# Redesigning a minibinder for Oxalobacteraceae dUTPase

The target is dUTPase from Oxalobacteraceae.

Target sequence: MKKINFDQAVIMVGLQDKINRKVDENWVSADYPYLRGVLVEAVEALDHYGWKWWSYQPREISQVQSELIDILHFSLSHLIGECDGDLNASALALSTRSNPTLKNCRLDGKEYQLAHCDVPQLLQLLAATAASGRNELPLLEATFHACGLSWSAVVVRYMSKHVLSIFRQNHGYAEGCYTKIWSTKEDNIHLVELAAPLDPDATDFSAQLYSHLEERYASCTLALQPGTHQPGTHS

Starting binder: MSILREAARRKLKAARESGNPGYKNLIRFLEELLAAEELTEEEIASILRHYARTSTARNSAVVREILAERQ

Backbone model:
């Protein structure tokens, strides 16, 4: 299983700090209940996965995966807070504590071998440990894996979401000037296509992805510019 | 076994014993580094170089002393 490296962890905690500062520039000292967010999202993921033994539930894997990325946002926020806002210590903790090597989770006097737990057990453990004030990164990683996400895929999804958010802001999103559909596809579809061939371990992954978004946006929006007619020329 | 881990242990001990609140983040960082048993000597060196570029002058100086032990 591929381990997240320190350079990626630095980028991820830096992005998380940047996002949280948009909500509250003093977010570290505010000490919001991020693990409550983990609890809520884990329960929602379990519901989308399907848990009812008495009735059919379609297994909504893509929604489960989306909820796990949201858990990562809350989990990273809590981690940075544990480190008193020190992004270096946070990045080190992220890259070293999320080691995929055989890990157990202890809860209420019982040991769980994470590699042997199924998805409902892992999501329940995530909820229970979060409710107990614990931020268990190996448990989160085991849950990603059980739901079909490698750390590589998680990093791509996490980083890509924020690259697109920044791109939108730079192109007039707050002013209402941004067009989400480029040449018949939504920008998030362009994002997925442009991210797929990139190396998620490259230290410049976000910069490469942003550059590719700029190139495609310019190409698609240049074709959409109203250069072939002038408003009010039909007088 | 690791030259960098042994130097980090010495600096952690000294920082704790100093009682200097300016070392709070350094102490946290070194505790995390030493808890990570799977890191290779070169990975440790890379992480320490990053810390030296990005932290306060006080904490960076301590980390550069750790790096200097690798001869």
């Amino acid at each position: 299983m591929k381990k997240i490296n320190f350079d990626q962890a630095v980028i991820m905690v830096g992005l998380q700090d940047k996002i949280n500062r948009k909500v509250d520039e003093n977010w570290v000292s505010a000490d919001y209940p991020y693990l409550r967010g983990v609890l809520v999202e884990a329960v929602e993921a379990l519901d989308h996965y399907g848990w009812k033994w008495w009735s059919y539930q379609p297994r909504e894997i893509s929604q489960v995966q989306s909820e796990l990325i949201d858990i990562l946002h809350f989990s990273l926020s809590h981690l940075i807070g544990e480190c008193d806002g020190d992004l270096n210590a946070s990045a080190l903790a992220l890259s070293t504590r999320s080691n995929p090597t055989l890990k157990n989770c202890r809860l209420d006097g019982k040991e769980y071998q994470l590699a042997h737990c199924d998805v409902p057990q892992l999501l329940q453990l995530l909820a229970a440990t979060a409710a107990s004030g614990r931020n268990e990164l190996p448990l989160l990683e085991a849950t990603f894996h059980a739901c079909g996400l490698s750390w590589s895929a998680v990093v791509v999804r996490y980083m890509s979401k924020h690259v697109l958010s920044i791109f939108r802001q730079n192109h007039g999103y707050a002013e209402g000037c941004y067009t989400k559909i480029w040449s018949t596809k939504e920008d998030n579809i362009h994002l997925v296509e442009l991210a797929a061939p990139l190396d998620p371990d490259a230290t410049d992954f976000s910069a490469q992805l942003y550059s590719h978004l700029e190139e495609r946006y310019a190409s698609c929006t240049l074709a959409l510019q109203p250069g072939t007619h002038q408003p009010g020329t039909h007088s | 076994m690791s030259i960098l881990r042994e130097a980090a242990r010495r600096k952690l001990k000294a920082a704790r014993e100093s009682g200097n609140p300016g070392y709070k983040n350094l102490i946290r960082f070194l505790e995390e580094l030493l808890a990570a048993e799977e890191l290779t000597e070169e990975e440790i060196a890379s992480i320490l170089r990053h810390y030296a570029r990005t932290s306060t002058a006080r904490n960076s100086a301590v980390v550069r002393e750790i790096l200097a032990e690798r001869q």

Every structure here is predicted, and every verdict on binding is computed from those models rather than measured.

1. What does R28V/E32D/L33M do in the binder's second helix? The predicted effect is strongly negative, so the starting design remains the baseline, the best design so far and the parent of the next variant. In that design, binder Arg28 hydrogen-bonds to the backbone of target Glu82 and rests against Cys83 and Ala89. Binder Glu32 lies along target Leu92 and Ala93 and forms a salt bridge with Arg97, while binder Leu33 also meets Leu92. The variant cannot be placed reliably on the target. Valine and aspartate may be too short to preserve the old contacts, but with three replacements at once, none can be singled out.

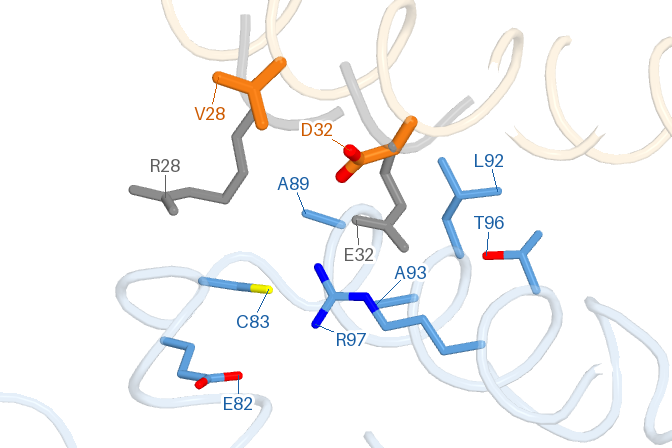
E32D and R28V beside target Glu82, Cys83, Leu92 and Arg97, with old side chains in gray, new ones in orange and target residues in blue. Dashes in these pictures mark polar contacts in a single prediction; the discussion ignores those that don't recur across predictions.

2. How does E32Q/A36S, in the second helix and the loop after it, compare? It underperforms in silico, and the baseline stays. Binder Gln32 still touches target Leu92 and trades Ala93 for Ala89, but its neutral amide cannot form the salt bridge with Arg97. Binder Ser36 sits against target Thr96, as the alanine does. Losing the charge pair with little in return is a plausible cost, although the more polar residue at position 36 could also contribute.

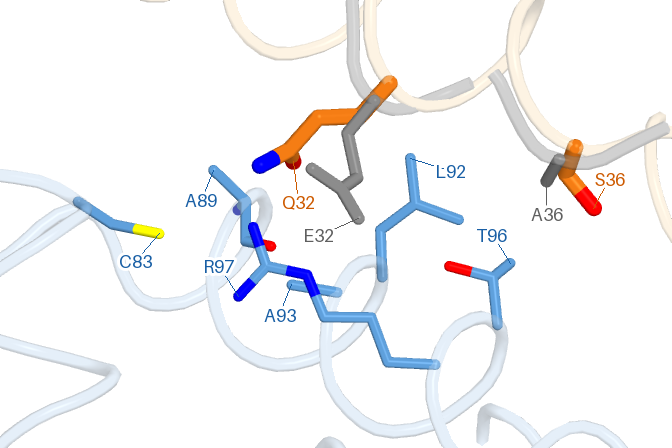
E32Q and A36S with target Ala89, Leu92, Ala93, Thr96 and Arg97.

3. What about the loop replacements E37P/S55A/Q71N? This variant is more likely to bind, by the model, and becomes the baseline. Binder positions 37 and 71 have no lasting contact with the target before or after, and Ala55 gives up the faint touch that Ser55 makes with target Asn88. The contacts therefore do not explain the gain. Proline restricts the backbone and might steady the loop beside the interface, but that is conjecture, and any of the three could be responsible.

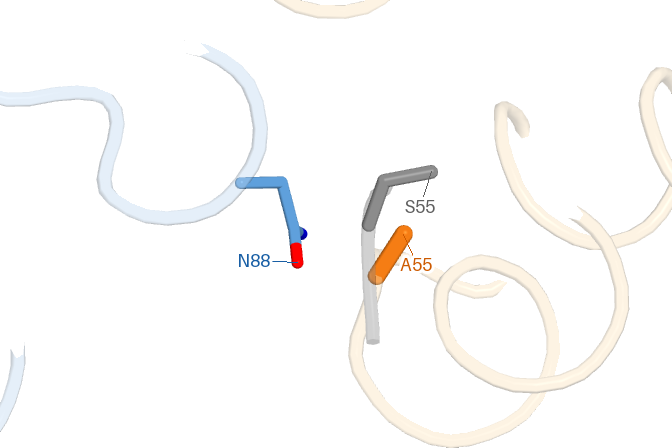
S55A near target Asn88.

4. What happens when F29A/E32D shortens two side chains on the second helix? The design becomes far less likely to bind, by the model, and is dropped. In the baseline, binder Phe29 presses against target Asn88 and Leu92, and binder Glu32 reaches Leu92, Ala93 and Arg97. The variant has no trustworthy bound arrangement. Removing the ring probably leaves a hollow beside Leu92, while aspartate holds its charge one carbon closer to the backbone. Either could matter.

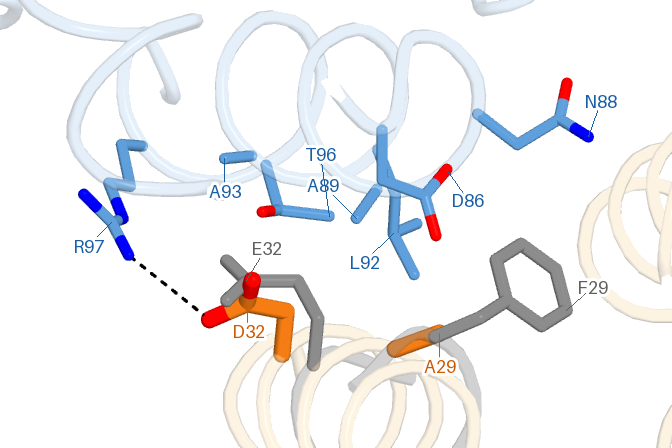
F29A and E32D with target Asn88, Leu92, Ala93 and Arg97.

5. How does the single loop replacement L39H fare? Its predicted effect is large and negative, so Leu39 stays. Both leucine and histidine at this binder position contact target Thr96, and the variant even recovers the hydrogen bond from binder Arg28 to the backbone of target Glu82. Those contacts offer no explanation for the drop. One possibility is that the site needs a nonpolar side chain, and that a flat, polar imidazole fits poorly between the loop and the target.

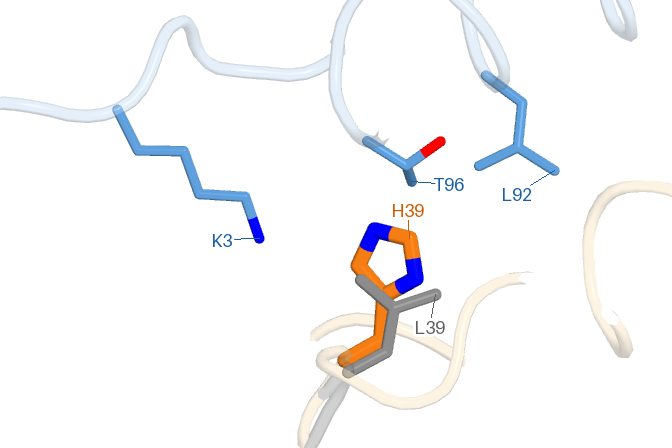
L39H with target Lys3, Leu92 and Thr96.

6. Where does R28Y/F29S/E32D leave the design? It falls far behind the baseline in silico and is not kept. Before the change, binder Arg28 forms a salt bridge with target Asp84 and leans on Cys83 and Ala89, binder Phe29 covers Asn88 and Leu92, and binder Glu32 pairs with Arg97. Afterward, the model finds no convincing placement. The second helix has lost a positive charge, a hydrophobic ring at position 29 and some reach at position 32, so several causes are plausible.

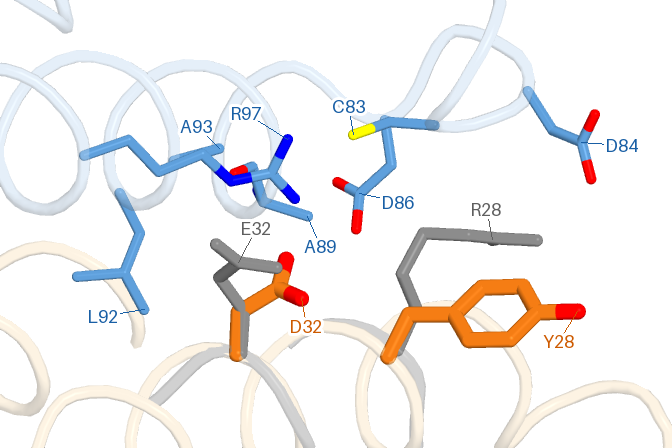
R28Y and E32D, overlaid on the baseline's pose, with target Cys83, Asp84, Ala89, Leu92 and Arg97.

7. What does F29R do by itself? The predicted effect is sharply negative, and the baseline keeps Phe29. That binder ring lies against target Asn88 and Leu92, whereas the arginine variant yields no dependable complex. Here the loss belongs to one position. Arginine is also large, so bulk alone seems insufficient. The likely need is a nonpolar surface next to Leu92, where burying a charge would be costly.

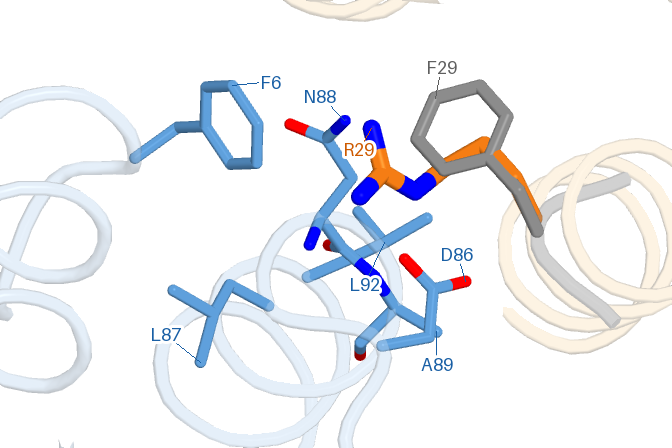
F29R, overlaid on the baseline's pose, with target Phe6, Asn88, Ala89 and Leu92.

8. Does I47L, in the third helix, make a difference? It does, underperforming by a wide margin in silico, and Ile47 is retained. This binder isoleucine fits against target Phe6 and Leu92, but with leucine the binder's position on the target becomes uncertain. The two side chains have the same atoms and similar hydrophobicity, differing in where they branch. That suggests a site sensitive to shape, where even a conservative replacement can be disruptive.

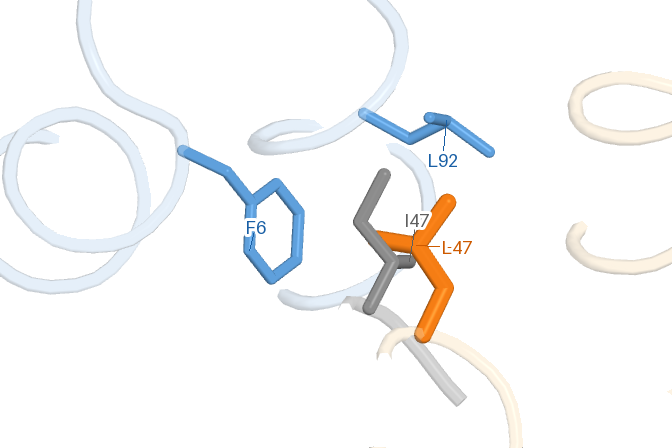
I47L with target Phe6 and Leu92.

9. And L33M alone, on the second helix? The predicted effect is about neutral, and the baseline is unchanged. Binder Met33 contacts target Leu92 just as Leu33 does, presumably because a flexible, nonpolar chain of similar size can fill the same space. This also hints that the loss in variant 1 comes mainly from R28V, E32D or both, although the baseline differs between the two tests.

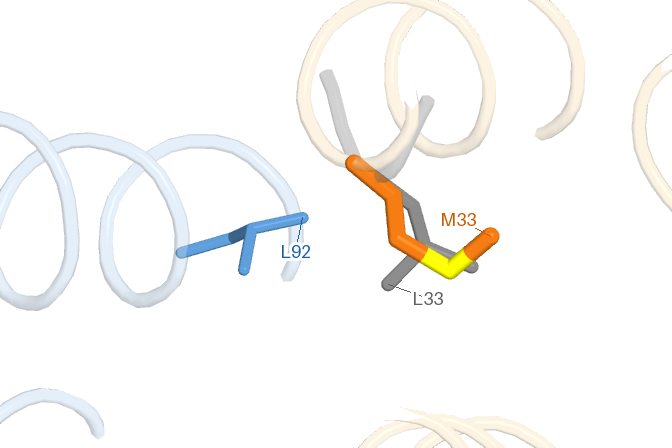
L33M beside target Leu92.

10. What comes of E42D/R70L, in the third and fourth helices? The pair outperforms the baseline in silico, and both replacements are carried forward. Neither binder position holds a steady contact with the target, before or after. However, the neighboring binder residue Glu43 gains a salt bridge with target Lys3. A small adjustment of the third helix might bring those charges together, but the variant cannot show which replacement matters or whether the bridge causes the gain.

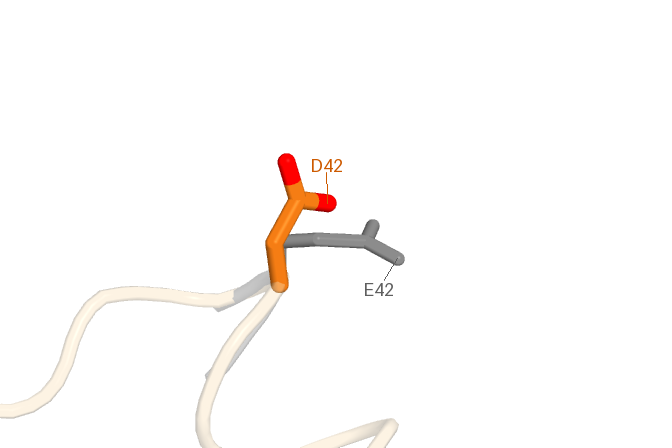
E42D on the binder, with no target residue close enough to draw.

11. How does the design respond to V63A, in the fourth helix? The predicted effect is positive, and Ala63 joins the baseline. Neither valine nor alanine at this binder position engages the target, so direct contacts cannot account for the result. Alanine favors a helical backbone more than valine does, and it may help the binder's own fold settle. The gain belongs to this replacement, though its mechanism remains a guess.

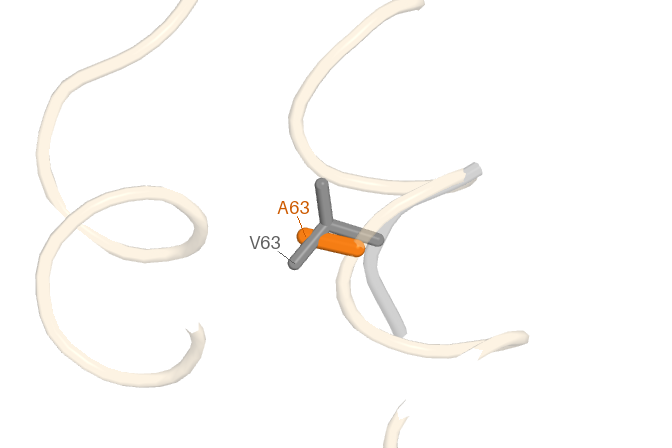
V63A on the binder, with no target residue within drawing range.

12. What follows when A8S/A55S turns two alanines into serines? The variant is less likely to bind, by the model, and both alanines stay. Binder position 8, in the first helix, makes no steady target contact in either form. In the current baseline, binder Ala55 just grazes target Asn88, and Ser55 does not. So small a difference explains little. Serine's weaker helix preference could matter at position 8, and the reversal at position 55 agrees with variant 3, but neither is tested alone.

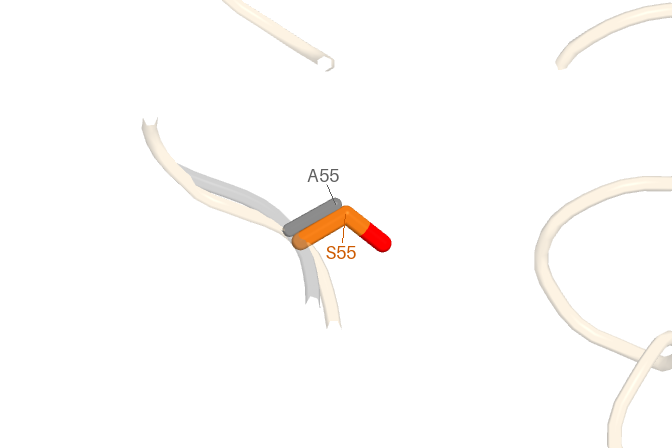
A55S in a binder loop, with no target residue near enough to show.

13. What does E32Y bring to the second helix? It performs about level with the baseline in silico, so Glu32 is kept. Binder Tyr32 loses the salt bridge with target Arg97, but preserves contact with Leu92 and Ala93 and extends to Cys83 and Ala89. The charge pair is thus dispensable in the model. Broader packing by the ring may make up for it, something the smaller glutamine of variant 2 may be unable to do.

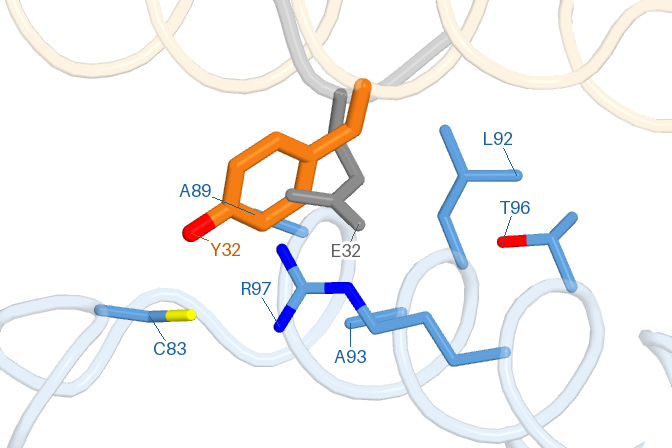
E32Y with target Cys83, Ala89, Leu92, Ala93 and Arg97.

14. How does R28I/F29A, on the same helix, turn out? This variant is much less likely to bind, by the model, and is set aside. No reliable complex emerges. Isoleucine cannot reproduce the salt bridge from binder Arg28 to target Asp84, and alanine offers little of the surface that binder Phe29 lays over Asn88 and Leu92. Every variant lacking Phe29 has dropped steeply, so the separate cost of R28I is unknown.

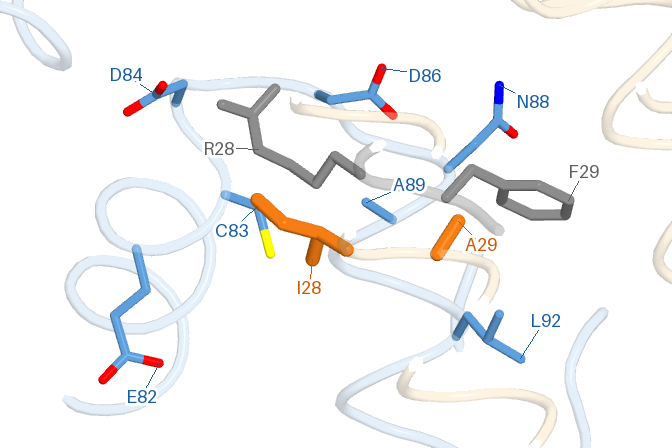
R28I and F29A with target Cys83, Asp84, Asn88, Ala89 and Leu92.

15. What is the effect of exchanging two leucines for rings in L33Y/L39H? It is strongly negative in the prediction, and the baseline holds. Binder Leu33 in the second helix normally meets target Leu92, and binder Leu39 in the loop meets Thr96, but the variant's placement is too uncertain to read contacts from. L39H alone produces a large drop in variant 5 and could suffice here. Tyrosine might crowd position 33, though this pair cannot establish that.

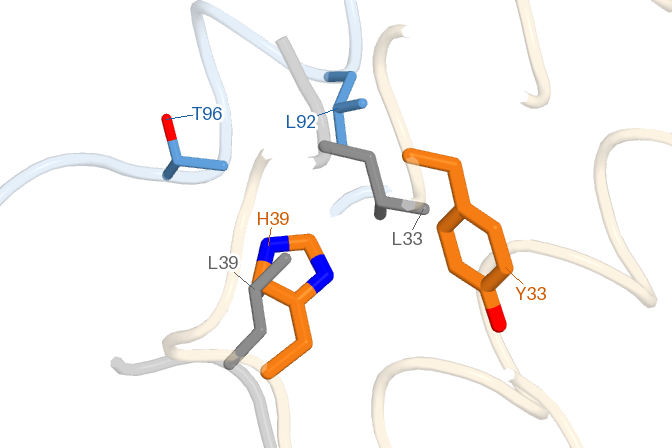
L33Y and L39H with target Leu92 and Thr96.

16. How does E32Q/E38L/A55S, spanning the second helix and two loops, compare? It underperforms heavily in silico and is not adopted. Binder Gln32 again touches target Ala89 and Leu92 without the bridge to Arg97. Binder Glu38 rests on target Thr101, whereas Leu38 only brushes Asn99, and binder Ser55 loses the alanine's slight touch on Asn88. E32Q and A55S each appear in an earlier unfavorable variant, so several costs may be adding up, in unknown shares.

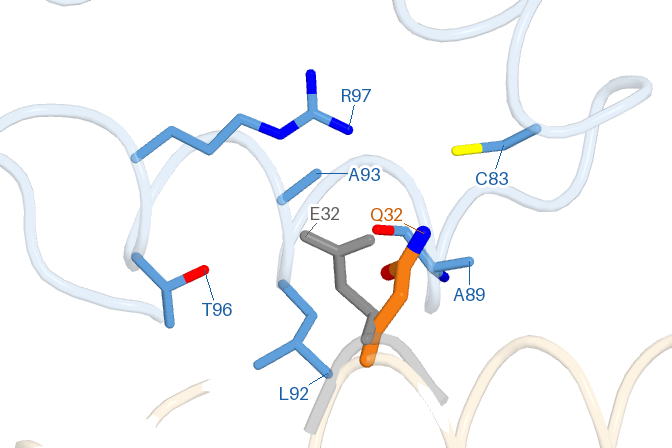
E32Q with target Ala89, Leu92, Ala93 and Arg97.

The best design overall is variant 11, which carries E37P/E42D/S55A/V63A/R70L/Q71N. It has a confidently predicted interface and is far more likely to bind, by the model, than the starting design.

Final binder: MSILREAARRKLKAARESGNPGYKNLIRFLEELLAAPELTEDEIASILRHYARTATARNSAVAREILAELN

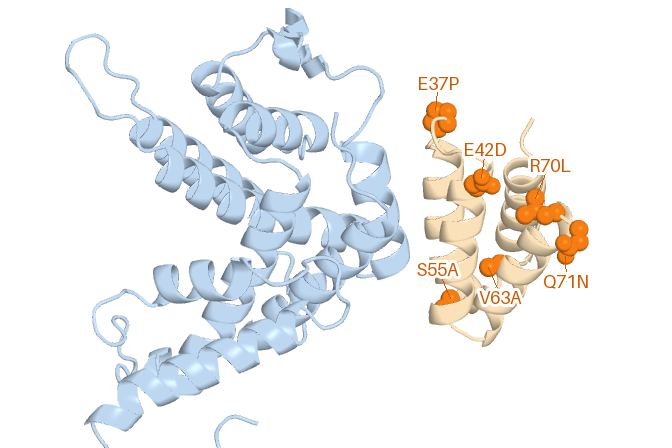
The whole final complex, with the target in pale blue, the binder in pale orange and side chains that differ from the start as orange spheres.

What does this target want from a binder? The predictions favor a closely fitted nonpolar patch around target Leu92, supplied by binder Phe29, Leu33 and Ile47, with binder Leu39 against nearby Thr96. They favor keeping the aromatic ring at position 29, isoleucine's particular branching at 47 and leucine at 39, while position 33 accepts leucine or methionine.

Around that patch, the modelled binder pairs Lys24 and Arg28 with target Asp84, and Glu32 with target Arg97, although a broadly packed tyrosine serves about equally at position 32. Binder Asn25 meets target Asp86, binder His50 lies on Phe6 and Val10, and binder Tyr51 and Thr54 engage Asn88, the latter through a hydrogen bond. These four and Lys24 are never varied, so their preferences remain open.

The predictions argue against arginine at 29, histidine at 39 and leucine at 47. Replacing Arg28, or putting aspartate or glutamine at 32, also looks risky, though that evidence comes only from combined replacements. All the predicted gains come from positions with little or no target contact, so the favored approach is to preserve the central side chains and refine the loops and helices that support them.